The target is a capsular biosynthesis protein from Lactobacillales, and the sequence shown may be only one domain of it: MKVAIISIVNIKHMTLISLFTDILEKKGIKYDLIYIDKYHINEKNNADNTFKYEIDISKSDSKIKKIVKYFGFRGFVKKVIKNQNYDLVIIWKSETGYLLFNFLKRYFKYKYIYNIRDYASENNPIIKIIQRKLVRNSRMTTISSKRFLNFLPKGEYKFVNSINPKFMASLEVKNSIKKNGPINICFIGYVRFLDNDKKLLMALKNDKRFVVQYFGAGAALLEKFSYNNNISNVSFIDSFDSTETVNLLQGADIINNLYGNHNTALDTAVSIKYYYSLLLKIPIMVWENTYMEEITQNIGNSFVFNGDYENLGDRLYSWYEKIDWNLFNNKLNQAVLTINHENIEFKKSINEILDGSKVEL
The binder is a minibinder of 83 residues, and its starting sequence, the first template, is: MRRYSDFSSDDYDSYSDLYSVFRAYAFQNGDEGEGSLSQMFIEGDVDPDEYLAMSEEEQRKAYRKFRKSSRKAQKLLLAMLLM

Predicted complex (target, then binder):
């Protein structure tokens, strides 16, 4: 069995590729990476071979020229695969599938795993037709959210949790109890929803019940905003070693997952923070009318934000003080058991493909 | 500077490029925005960190230009996909 993973993005943007590579490596199955390198960098990985198509996009390039440069990847993939004998390919992201649609149909019908990570223009009727054929011709199509069915064509999909099972197994599971002292509301990640973040900082300005925390790239902009507005109940880290992520989150009393709503991508996505909330037993803030609201409310671990910042401190504090921690911990433990079961079922499905199980026609 | 998300986790927070920034701006302004097809066409136009440091007026102008450019690029991409 020889496998290729094909992607239009650099390795660092193939987030949670370990959902597939961990299974391949455990079975001793060699795999290659075939991808577009737009940063001209060597990226650490465990693949047998890497085949990178280096692309150089200039500010002076026309849109046509940029498209032609990306479409050169079709020829590159064909050349690499012609010189190799792959039994299976894994297609990373919908856009990779769209770009390689005719190639996959002709050469890898029922021989590719199609990994869909986000909304990718499926509101366009032509794209939806292409996506339907990509899904139908796949050996298996995986989705990171069950709510993706709202925009995806009719077909068969395999749900996969966007959390590494090895990481889940490595965590010490602890029950949570009520915090004494100020409640740390932590955002960790790339700070880019600045309008929402500024409103949150103003709504909780100098409320002694809370410390509002932003850890990640872009946090310095909110630090400057806070200084200019005399906001003192805050903490910022603009840069940190990635190995510190879990330790920083373990200091959180509420995880901030407020990205907004009324957008297909935001409304349908499942954030990694969902899994961190469950695994670390930390309550989470989510926006109303999103799939994150639905799944967290079914468990009982979320404060649902309705877009109204008025008296937010009082509403949030009242909600936090009313958490039944015994029930909270039990519900989150049950949710983690369900995730573990789903991860086992996903691994079985991948292993059936890798062991040469019968192809469905 | 290390990026936040190299804990082998997947979500929007780990993806820091201009497209991700413009999607965030679109979301905050109630604009549906396009899917991610336009990602290939805006590379190199504006540094994401420079965009985030802009004034609100500058950001609105940059986003409007991005949206117009994104629609054109999507139409062209569709034409090429059908070839």
């Amino acid at each position: 069995m020889k496998v290729a993973i094909i992607s239009i993005v650099n390795i660092k943007h193939m987030t949670l590729i370990s959902l597939f590579t961990d299974i391949l490596e455990k079975k001793g199955i060699k795999y290659d990476l075939i991808y577009i390198d737009k940063y001209h960098i060597n990226e650490k990985n465990n693949a047998d071979n890497t085949f990178k198509y280096e692309i150089d996009i200039s500010k002076s390039d026309s849109k046509i020229k940029k498209i032609v440069k990306y479409f050169g990847f079709r020829g590159f993939v064909k050349k690499v695969i012609k010189n190799q004998n792959y039994d299976l390919v894994i297609i990373w992201k919908s856009e990779t599938g769209y770009l390689l649609f005719n190639f996959l149909k002709r050469y890898f019908k029922y021989k590719y795993i199609y990994n869909i990570r986000d909304y990718a223009s499926e509101n366009n009727p032509i794209i939806k037709i292409i996506q339907r054929k990509l899904v139908r011709n796949s050996r298996m199509t995986t989705i990171s959210s069950k709510r993706f069915l709202n925009f995806l064509p009719k077909g068969e999909y395999k749900f996969v949790n966007s959390i590494n099972p090895k990481f889940m197994a490595s965590l010490e599971v602890k029950n949570s109890i009520k915090k004494n002292g100020p409640i740390n509301i932590c955002f960790i990640g790339y700070v880019r929803f600045l309008d929402n973040d500024k409103k949150l900082l103003m709504a909780l300005k100098n409320d002694k019940r809370f410390v509002v925390q932003y850890f990640g790239a872009g946090a310095a902009l909110l630090e400057k905003f806070s200084y200019n507005n005399n906001i003192s109940n805050v903490s910022f880290i603009d840069s940190f070693d990635s190995t510190e992520t879990v330790n920083l989150l373990q200091g959180a009393d509420i995880i901030n997952n407020l990205y907004g709503n009324h957008n297909t991508a935001l409304d349908t996505a499942v954030s990694i923070k969902y899994y961190y909330s469950l695994l670390l037993k930390i309550p989470i803030m989510v926006w109303e009318n999103t799939y994150m609201e639905e799944i967290t409310q079914n468990i009982g671990n979320s404060f649902v934000f309705n877009g109204d910042y008025e008296n937010l401190g009082d509403r949030l504090y009242s909600w936090y003080e009313k958490i039944d921690w015994n029930l909270f911990n039990n519900k989150l433990n049950q949710a983690v058991l369900t995730i573990n079961h789903e991860n086992i079922e996903f691994k079985k499905s991948i292993n059936e493909i890798l062991d040469g199980s019968k192809v469905e026609l | 500077m290390r990026r936040y998300s190299d804990f082998s986790s997947d979500d929007y927070d780990s993806y820091s490029d201009l497209y991700s920034v413009f999607r965030a701006y679109a979301f905050q302004n109630g604009d549906e925005g396009e899917g991610s097809l336009s990602q290939m066409f805006i590379e190199g136009d504006v540094d994401p960190d420079e965009y985030l440091a802009m004034s609100e007026e500058e950001q609105r102008k940059a986003y409007r230009k991005f949206r117009k450019s994104s629609r054109k690029a999507q139409k062209l991409l569709l034409a090429m996909l059908l070839m």

Everything that follows, structures and outcomes alike, is computed: a model scores each interface, and no binding has been measured.

The site on the target has two faces. One is a greasy, partly aromatic surface built from helices, with Ile64, Ile67, Tyr70, Phe71, Tyr98, Ile126 and Ile127, and it is fringed by the basic residues Lys38, Lys63 and Lys66. The other is made largely of loops and carries Tyr190, Arg192, Phe193, Leu194 and Asp195, with Asn263 and Leu266 close by. In the starting model, the binder's helix 4 lays Leu76, Leu77, Leu78 and Leu81 on the greasy face, joined by Leu37 and Met40 from helix 2. Its helix 1 covers the loop face with Val21, Ala24, Phe27 and Gln28. Binder acids Glu43 and Asp45 pair with the target's lysines.

The first mutant combines serine 20 to valine, leucine 37 to proline and glutamine 74 to alanine. The calculation sees no real change in affinity, so the template stays. In the template, Ser20 hydrogen-bonds to the target's Arg192, Leu37 lies against Tyr98, Ser121 and Ile127, and Gln74 makes only slight contact with Ser121. Val20 and Ala74 have no lasting partner, and Pro37 merely grazes Asp195. The binder also shifts on the site, and its Tyr15 picks up a hydrogen bond to Arg192. Such new contacts may offset the losses, but the three mutations cannot be judged separately.

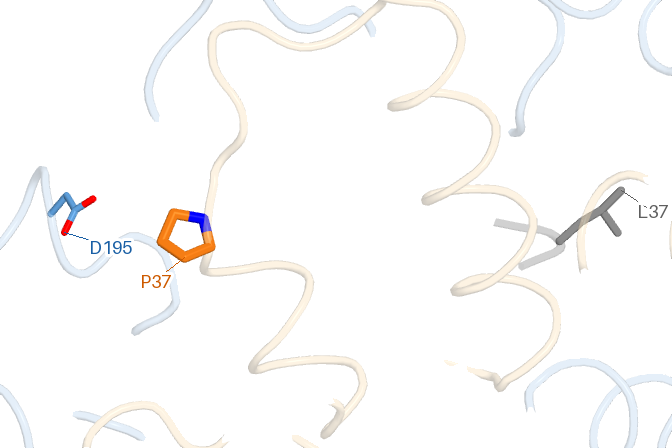
Close-up of leucine 37 to proline, with the old side chain in gray, the new one in orange and the target's Asp195 in blue; the old binder is laid onto the new pose. In every panel, a dashed line is a polar contact in that particular model; the text goes by what most predictions agree on, which may be fewer bonds.

The next mutant carries tyrosine 15 to arginine, in the loop before helix 1. It is predicted to bind better and becomes the template. Tyr15 rests on the target's His13, whereas Arg15 has only Lys93 nearby, a residue of like charge. That contact should not help, so the local picture does not explain the gain. Elsewhere, the binder's Ala73 now touches Lys63 and its Leu82 reaches Ile130.

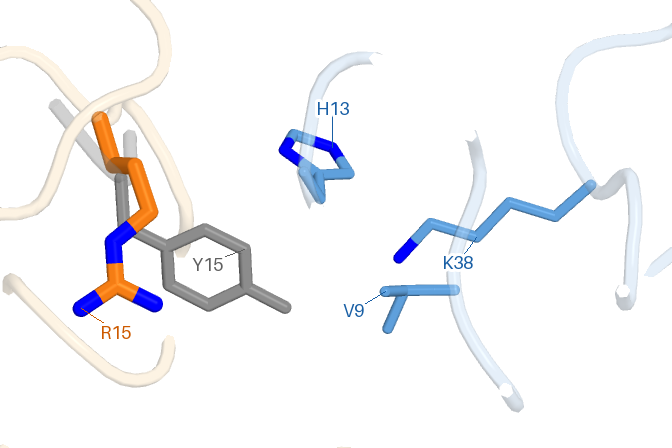
Close-up of tyrosine 15 to arginine, with the target's Val9, His13 and Lys38.

Leucine 52 to alanine, in helix 3, is disfavored by the calculation, and the template is kept. Leu52 sits against the target's Tyr190, Arg192 and Leu194. Ala52 touches nothing consistently, and the whole binder settles in a different pose. Alanine is probably too small to fill the space that leucine occupies here.

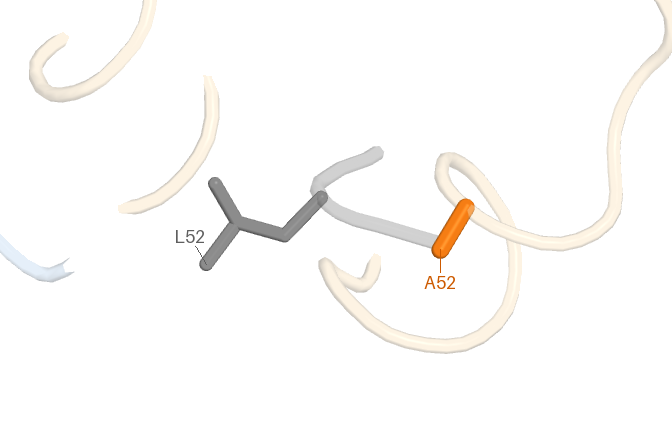
Close-up of leucine 52 to alanine, with the old binder laid onto the new pose and no target residue near enough to be drawn.

Three mutations come together in the next mutant: arginine 2 to serine, glutamate 56 to aspartate and leucine 76 to phenylalanine. The modelled interface improves, and this mutant is the new template. Neither residue 2, in the N-terminal loop, nor Glu56, at the start of helix 4, has a steady contact beforehand. Ser2 gains none, and Asp56 lies near Asp195, a like charge. The clearest local change is at position 76, where leucine touches Ile64 and phenylalanine covers Ile64, Ile67 and Val68. The larger aromatic ring may account for part of the gain, but no variant isolates it.

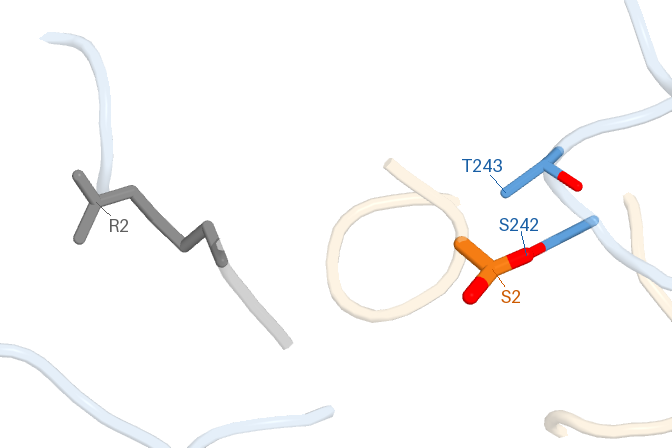
Close-up of arginine 2 to serine, with the target's Ser242 and Thr243 and the old binder laid onto the new pose.

The following mutant joins tyrosine 4 to glutamine, leucine 37 to lysine and leucine 77 to tyrosine. It is expected to reduce affinity, and the template stands. Tyr4 leans on the target's Ile17, while Gln4 only brushes Ala217. Leu37 loses its place beside Glu95 and Tyr98, and Lys37 instead forms a salt bridge with Asp195. Tyr77 keeps the contact with Ile67 and adds Phe71. The pose is different, so the new salt bridge does not rescue the mutant. Swapping greasy side chains for polar ones at positions 4 and 37 may be costly, though the blame cannot be divided.

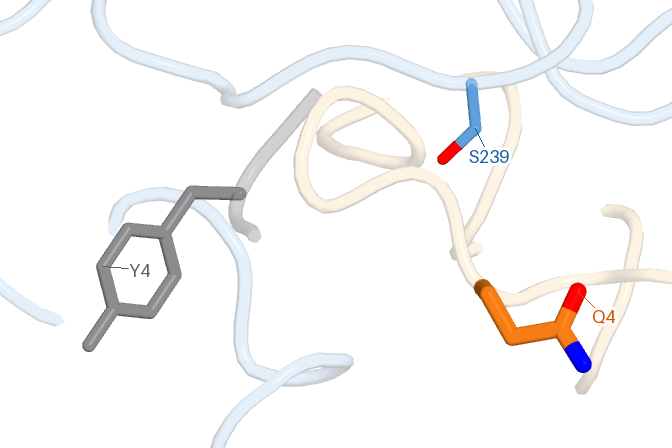
Close-up of tyrosine 4 to glutamine, with the target's Ser239 and the old binder laid onto the new pose.

Leucine 78 to aspartate, in helix 4, is predicted to bind much worse, and the template is unchanged. Leu78 nestles against the target's Ile127. Asp78 finds a hydrogen bond to Asn124 but is also pressed against Ile126. A negative charge amid isoleucines is a likely reason for the large loss, and one polar contact does not make up for it.

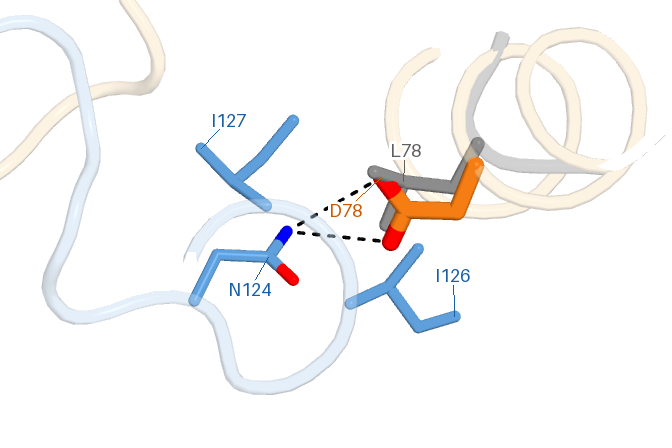
Close-up of leucine 78 to aspartate, with the target's Asn124, Ile126 and Ile127.

Aspartate 17 to glycine falls in the loop leading into helix 1. The modelled interface deteriorates, and the mutation is not carried forward. Neither Asp17 nor Gly17 has a steady contact with the target, so the effect must be indirect. The visible damage is at the binder's Gln28, whose side chain gives up its hydrogen bonds to the backbone of Leu194, Asp195 and Asn196. How residue 17 brings this about, the contacts do not show.

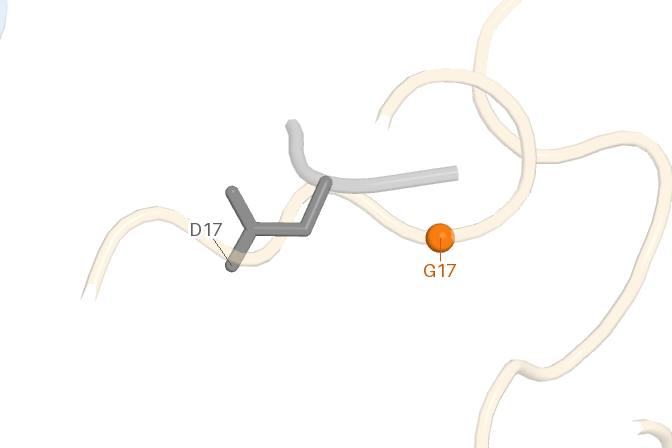
Close-up of aspartate 17 to glycine, with the old binder laid onto the new pose and no target residue near enough to be drawn.

Serine 70 to glycine, in helix 4, leaves predicted affinity essentially where it was, and the template stays. Both Ser70 and Gly70 make only marginal contact with the target's Lys63. With so little resting on this side chain, its removal plausibly matters little.

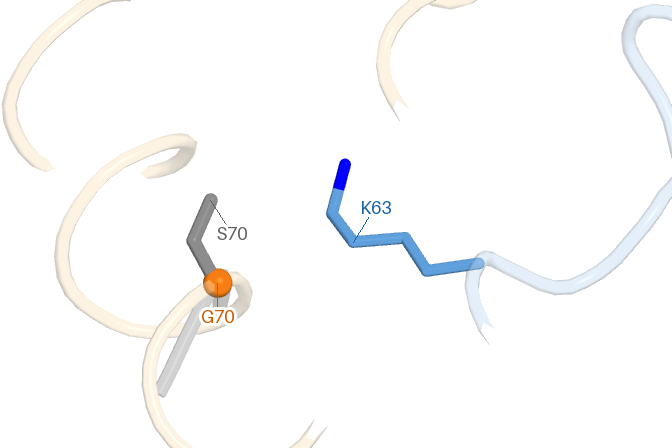
Close-up of serine 70 to glycine, with the target's Lys63.

Alanine 24 to proline, in helix 1, is expected to reduce affinity, so the template remains. Ala24 lies flat against the target's Arg192 and Phe193, while Pro24 is left with a faint touch on Ser121. The binder shifts, Val21 leaves Tyr190, and Phe27 leaves Asn263 and Leu266. Proline fits poorly within a helix, which may be why the damage spreads to its neighbors.

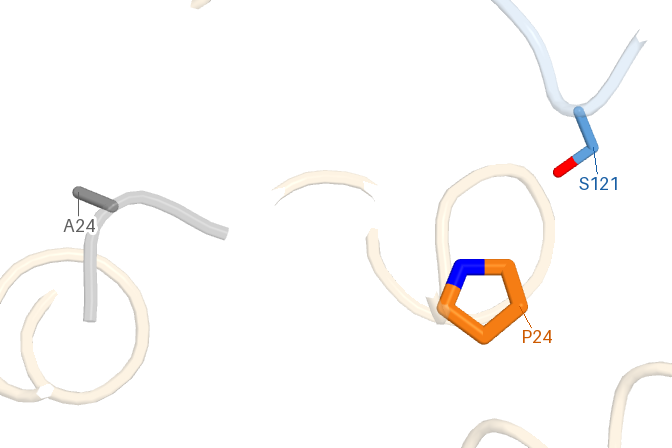
Close-up of alanine 24 to proline, with the target's Ser121 and the old binder laid onto the new pose.

Also in helix 1, valine 21 to isoleucine is predicted to bind worse, and the template is retained. Val21 and Ile21 both sit on the target's Tyr190, so the direct contact survives. Around it, Gln28 loses its contact with Asp195 and its hydrogen bond to the backbone of Asn196, and Leu52 parts from Arg192. The slightly bulkier isoleucine may crowd a close fit.

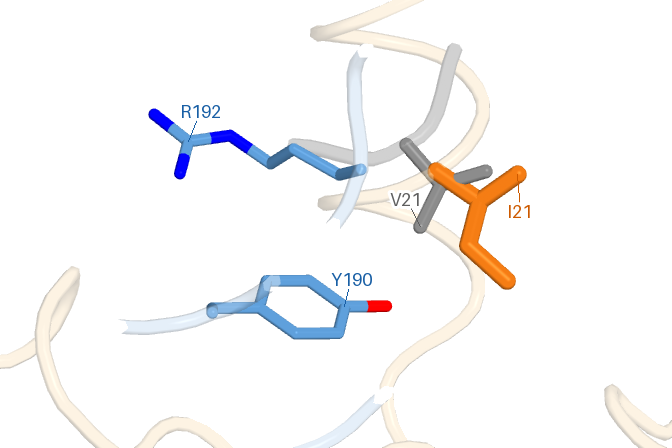
Close-up of valine 21 to isoleucine, with the target's Tyr190 and Arg192.

Alanine 73 to leucine, in helix 4, is strongly disfavored by the calculation, and the template stands. Ala73 touches the target's Lys63, and Leu73 touches both Lys63 and Ile64. Despite this added greasy contact, Val21 loses Tyr190 and Gln28 drops two of its backbone hydrogen bonds on the other face. Leucine's extra size probably wedges the surfaces apart.

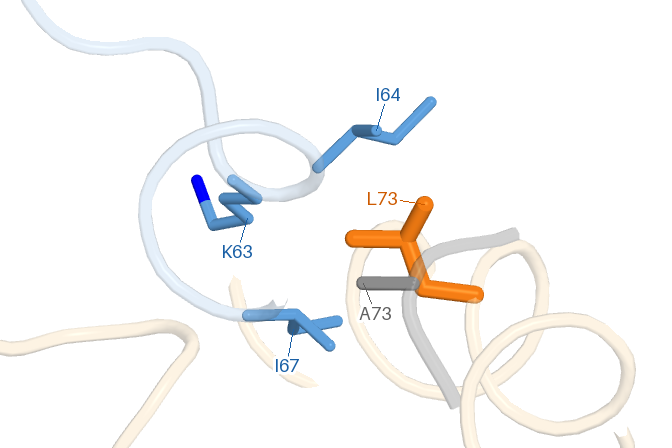
Close-up of alanine 73 to leucine, with the target's Lys63, Ile64 and Ile67.

The next mutant brings together serine 2 to histidine, serine 9 to arginine and glutamate 32 to leucine, all in loops. The calculation ranks it below the template, which is kept. His2 gains a hydrogen bond to the target's Ser242 and contact with Thr243. Arg9 forms a salt bridge with Asp118 but sits near the like charges of Lys93 and Arg192. Leu32 leaves its light contacts around Asn263 and makes a backbone hydrogen bond to Ser121. The binder shifts, and Arg23 loses its own salt bridge with Asp118. Arg9 may simply replace one ion pair with another, but the three effects cannot be separated.

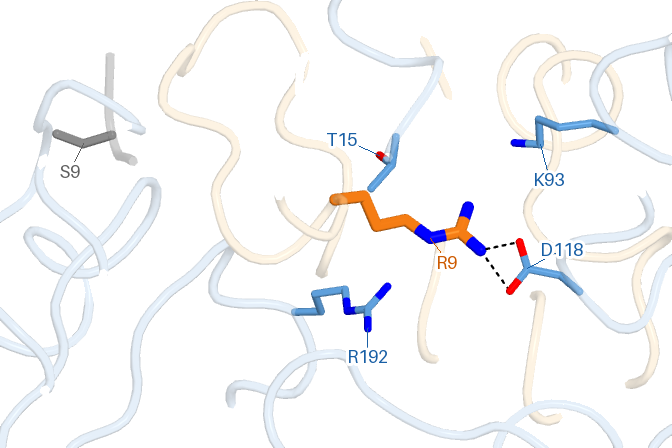
Close-up of serine 9 to arginine, with the target's Thr15, Lys93, Asp118 and Arg192 and the old binder laid onto the new pose.

Glutamate 43 to aspartate, in the loop after helix 2, is predicted to weaken binding, and the template does not change. Glu43 forms a salt bridge with the target's Lys38, touches Ile57 and makes a backbone hydrogen bond to Lys66. Asp43 keeps all of these and adds a hydrogen bond to Tyr70, yet the neighboring Asp45 loses its salt bridge with Lys63. The shorter acid may pull this loop slightly out of place, though the contacts give only a partial explanation.

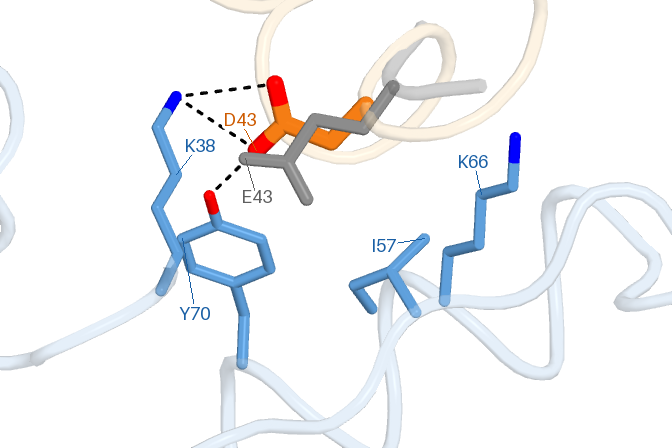
Close-up of glutamate 43 to aspartate, with the target's Lys38, Ile57, Lys66 and Tyr70.

With methionine 40 to leucine, in helix 2, the mutant is expected to enhance affinity and becomes the template. Met40 rests on the target's Tyr70, and Leu40 covers both Tyr70 and Phe71. Compact, greasy leucine seems to suit this aromatic pair. Ser36 loses a hydrogen bond to Ser121, while Phe66 and Ser69 both gain contact with Lys63.

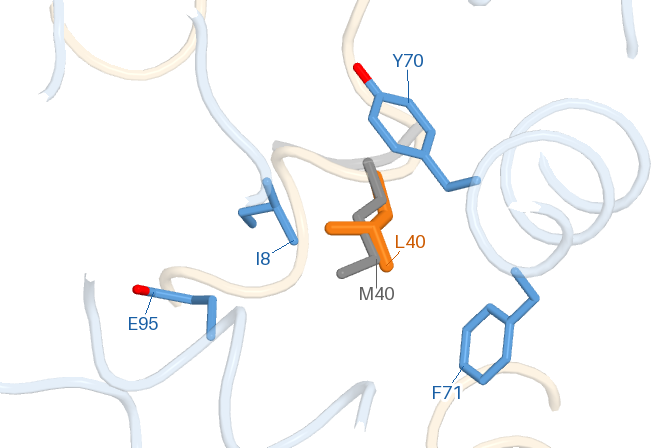
Close-up of methionine 40 to leucine, with the target's Ile8, Tyr70, Phe71 and Glu95.

At the same position, leucine 40 to arginine causes the modelled interface to deteriorate sharply, and the template is kept. Arg40 holds neither Tyr70 nor Phe71 and finds no steady partner. The binder shifts, and Val21 and Ala24 come away from the loop face. A long, charged side chain is probably ill suited to a place where a greasy one is wanted.

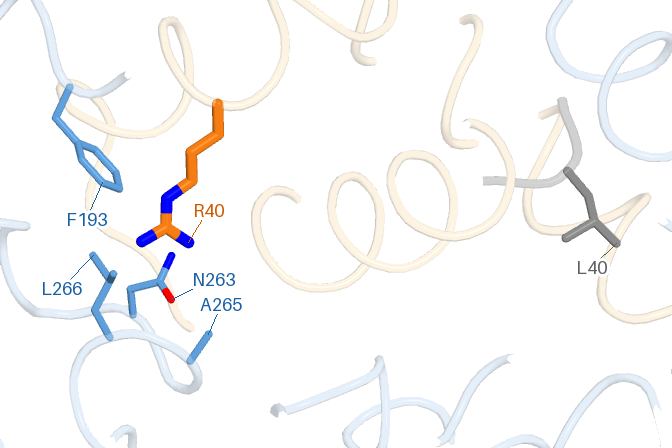
Close-up of leucine 40 to arginine, with the target's Phe193, Asn263, Ala265 and Leu266 and the old binder laid onto the new pose.

The best design overall is therefore the template carrying Ser2, Arg15, Leu40, Asp56 and Phe76, and it is predicted to bind far better than the starting design: MSRYSDFSSDDYDSRSDLYSVFRAYAFQNGDEGEGSLSQLFIEGDVDPDEYLAMSDEEQRKAYRKFRKSSRKAQKFLLAMLLM

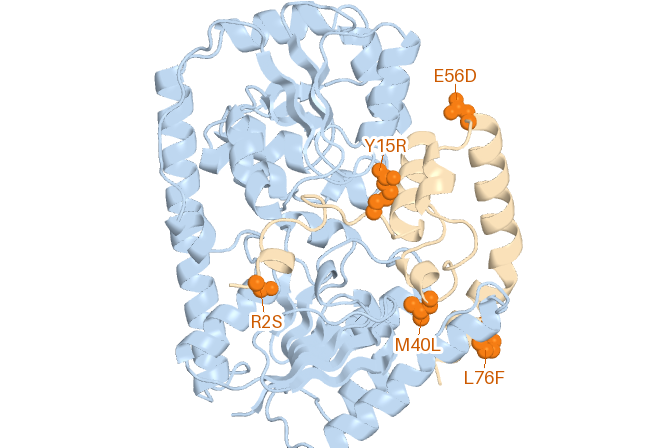
The whole final complex, with the target in pale blue, the binder in pale orange and the side chains that differ from the start as orange spheres.

What the predictions favor is a binder that keeps its grease on the helical face and a close fit on the loop face. Against Tyr70 and Phe71, position 40 wants a greasy side chain: leucine is preferred to methionine, and arginine is strongly disfavored. Position 78 needs a greasy residue beside Ile126 and Ile127, not an acid. Phenylalanine at 76 spreads well over Ile64, Ile67 and Val68, though its benefit is seen only alongside other mutations. Leu37 looks useful beside Glu95 and Tyr98, but it too was changed only in company, once with no net effect and once with a loss.

Size matters as much as polarity. Leucine at 52 fills its place by Tyr190 and Leu194 where alanine does not. Positions 21, 24 and 73 favor the small residues valine, alanine and alanine, and extra bulk at 73 is especially costly. Proline is best kept out of helix 1 at position 24.

Around the edge, acids suit the target's lysines. Glu43 faces Lys38 and is preferred to aspartate, while Asp45 pairs with Lys63 and Lys66. Arg23 pairs with Asp118, and Gln28 holds the backbone from Leu194 to Asn196; neither was itself mutated, but Gln28's hydrogen bonds are lost in several weaker mutants. Two preferences remain without a clear explanation in the contacts: arginine over tyrosine at 15, and aspartate over glycine at 17. Position 70 appears tolerant. The broader caution is that a new hydrogen bond or salt bridge is a poor trade, in these predictions, if it disturbs the fit of the whole.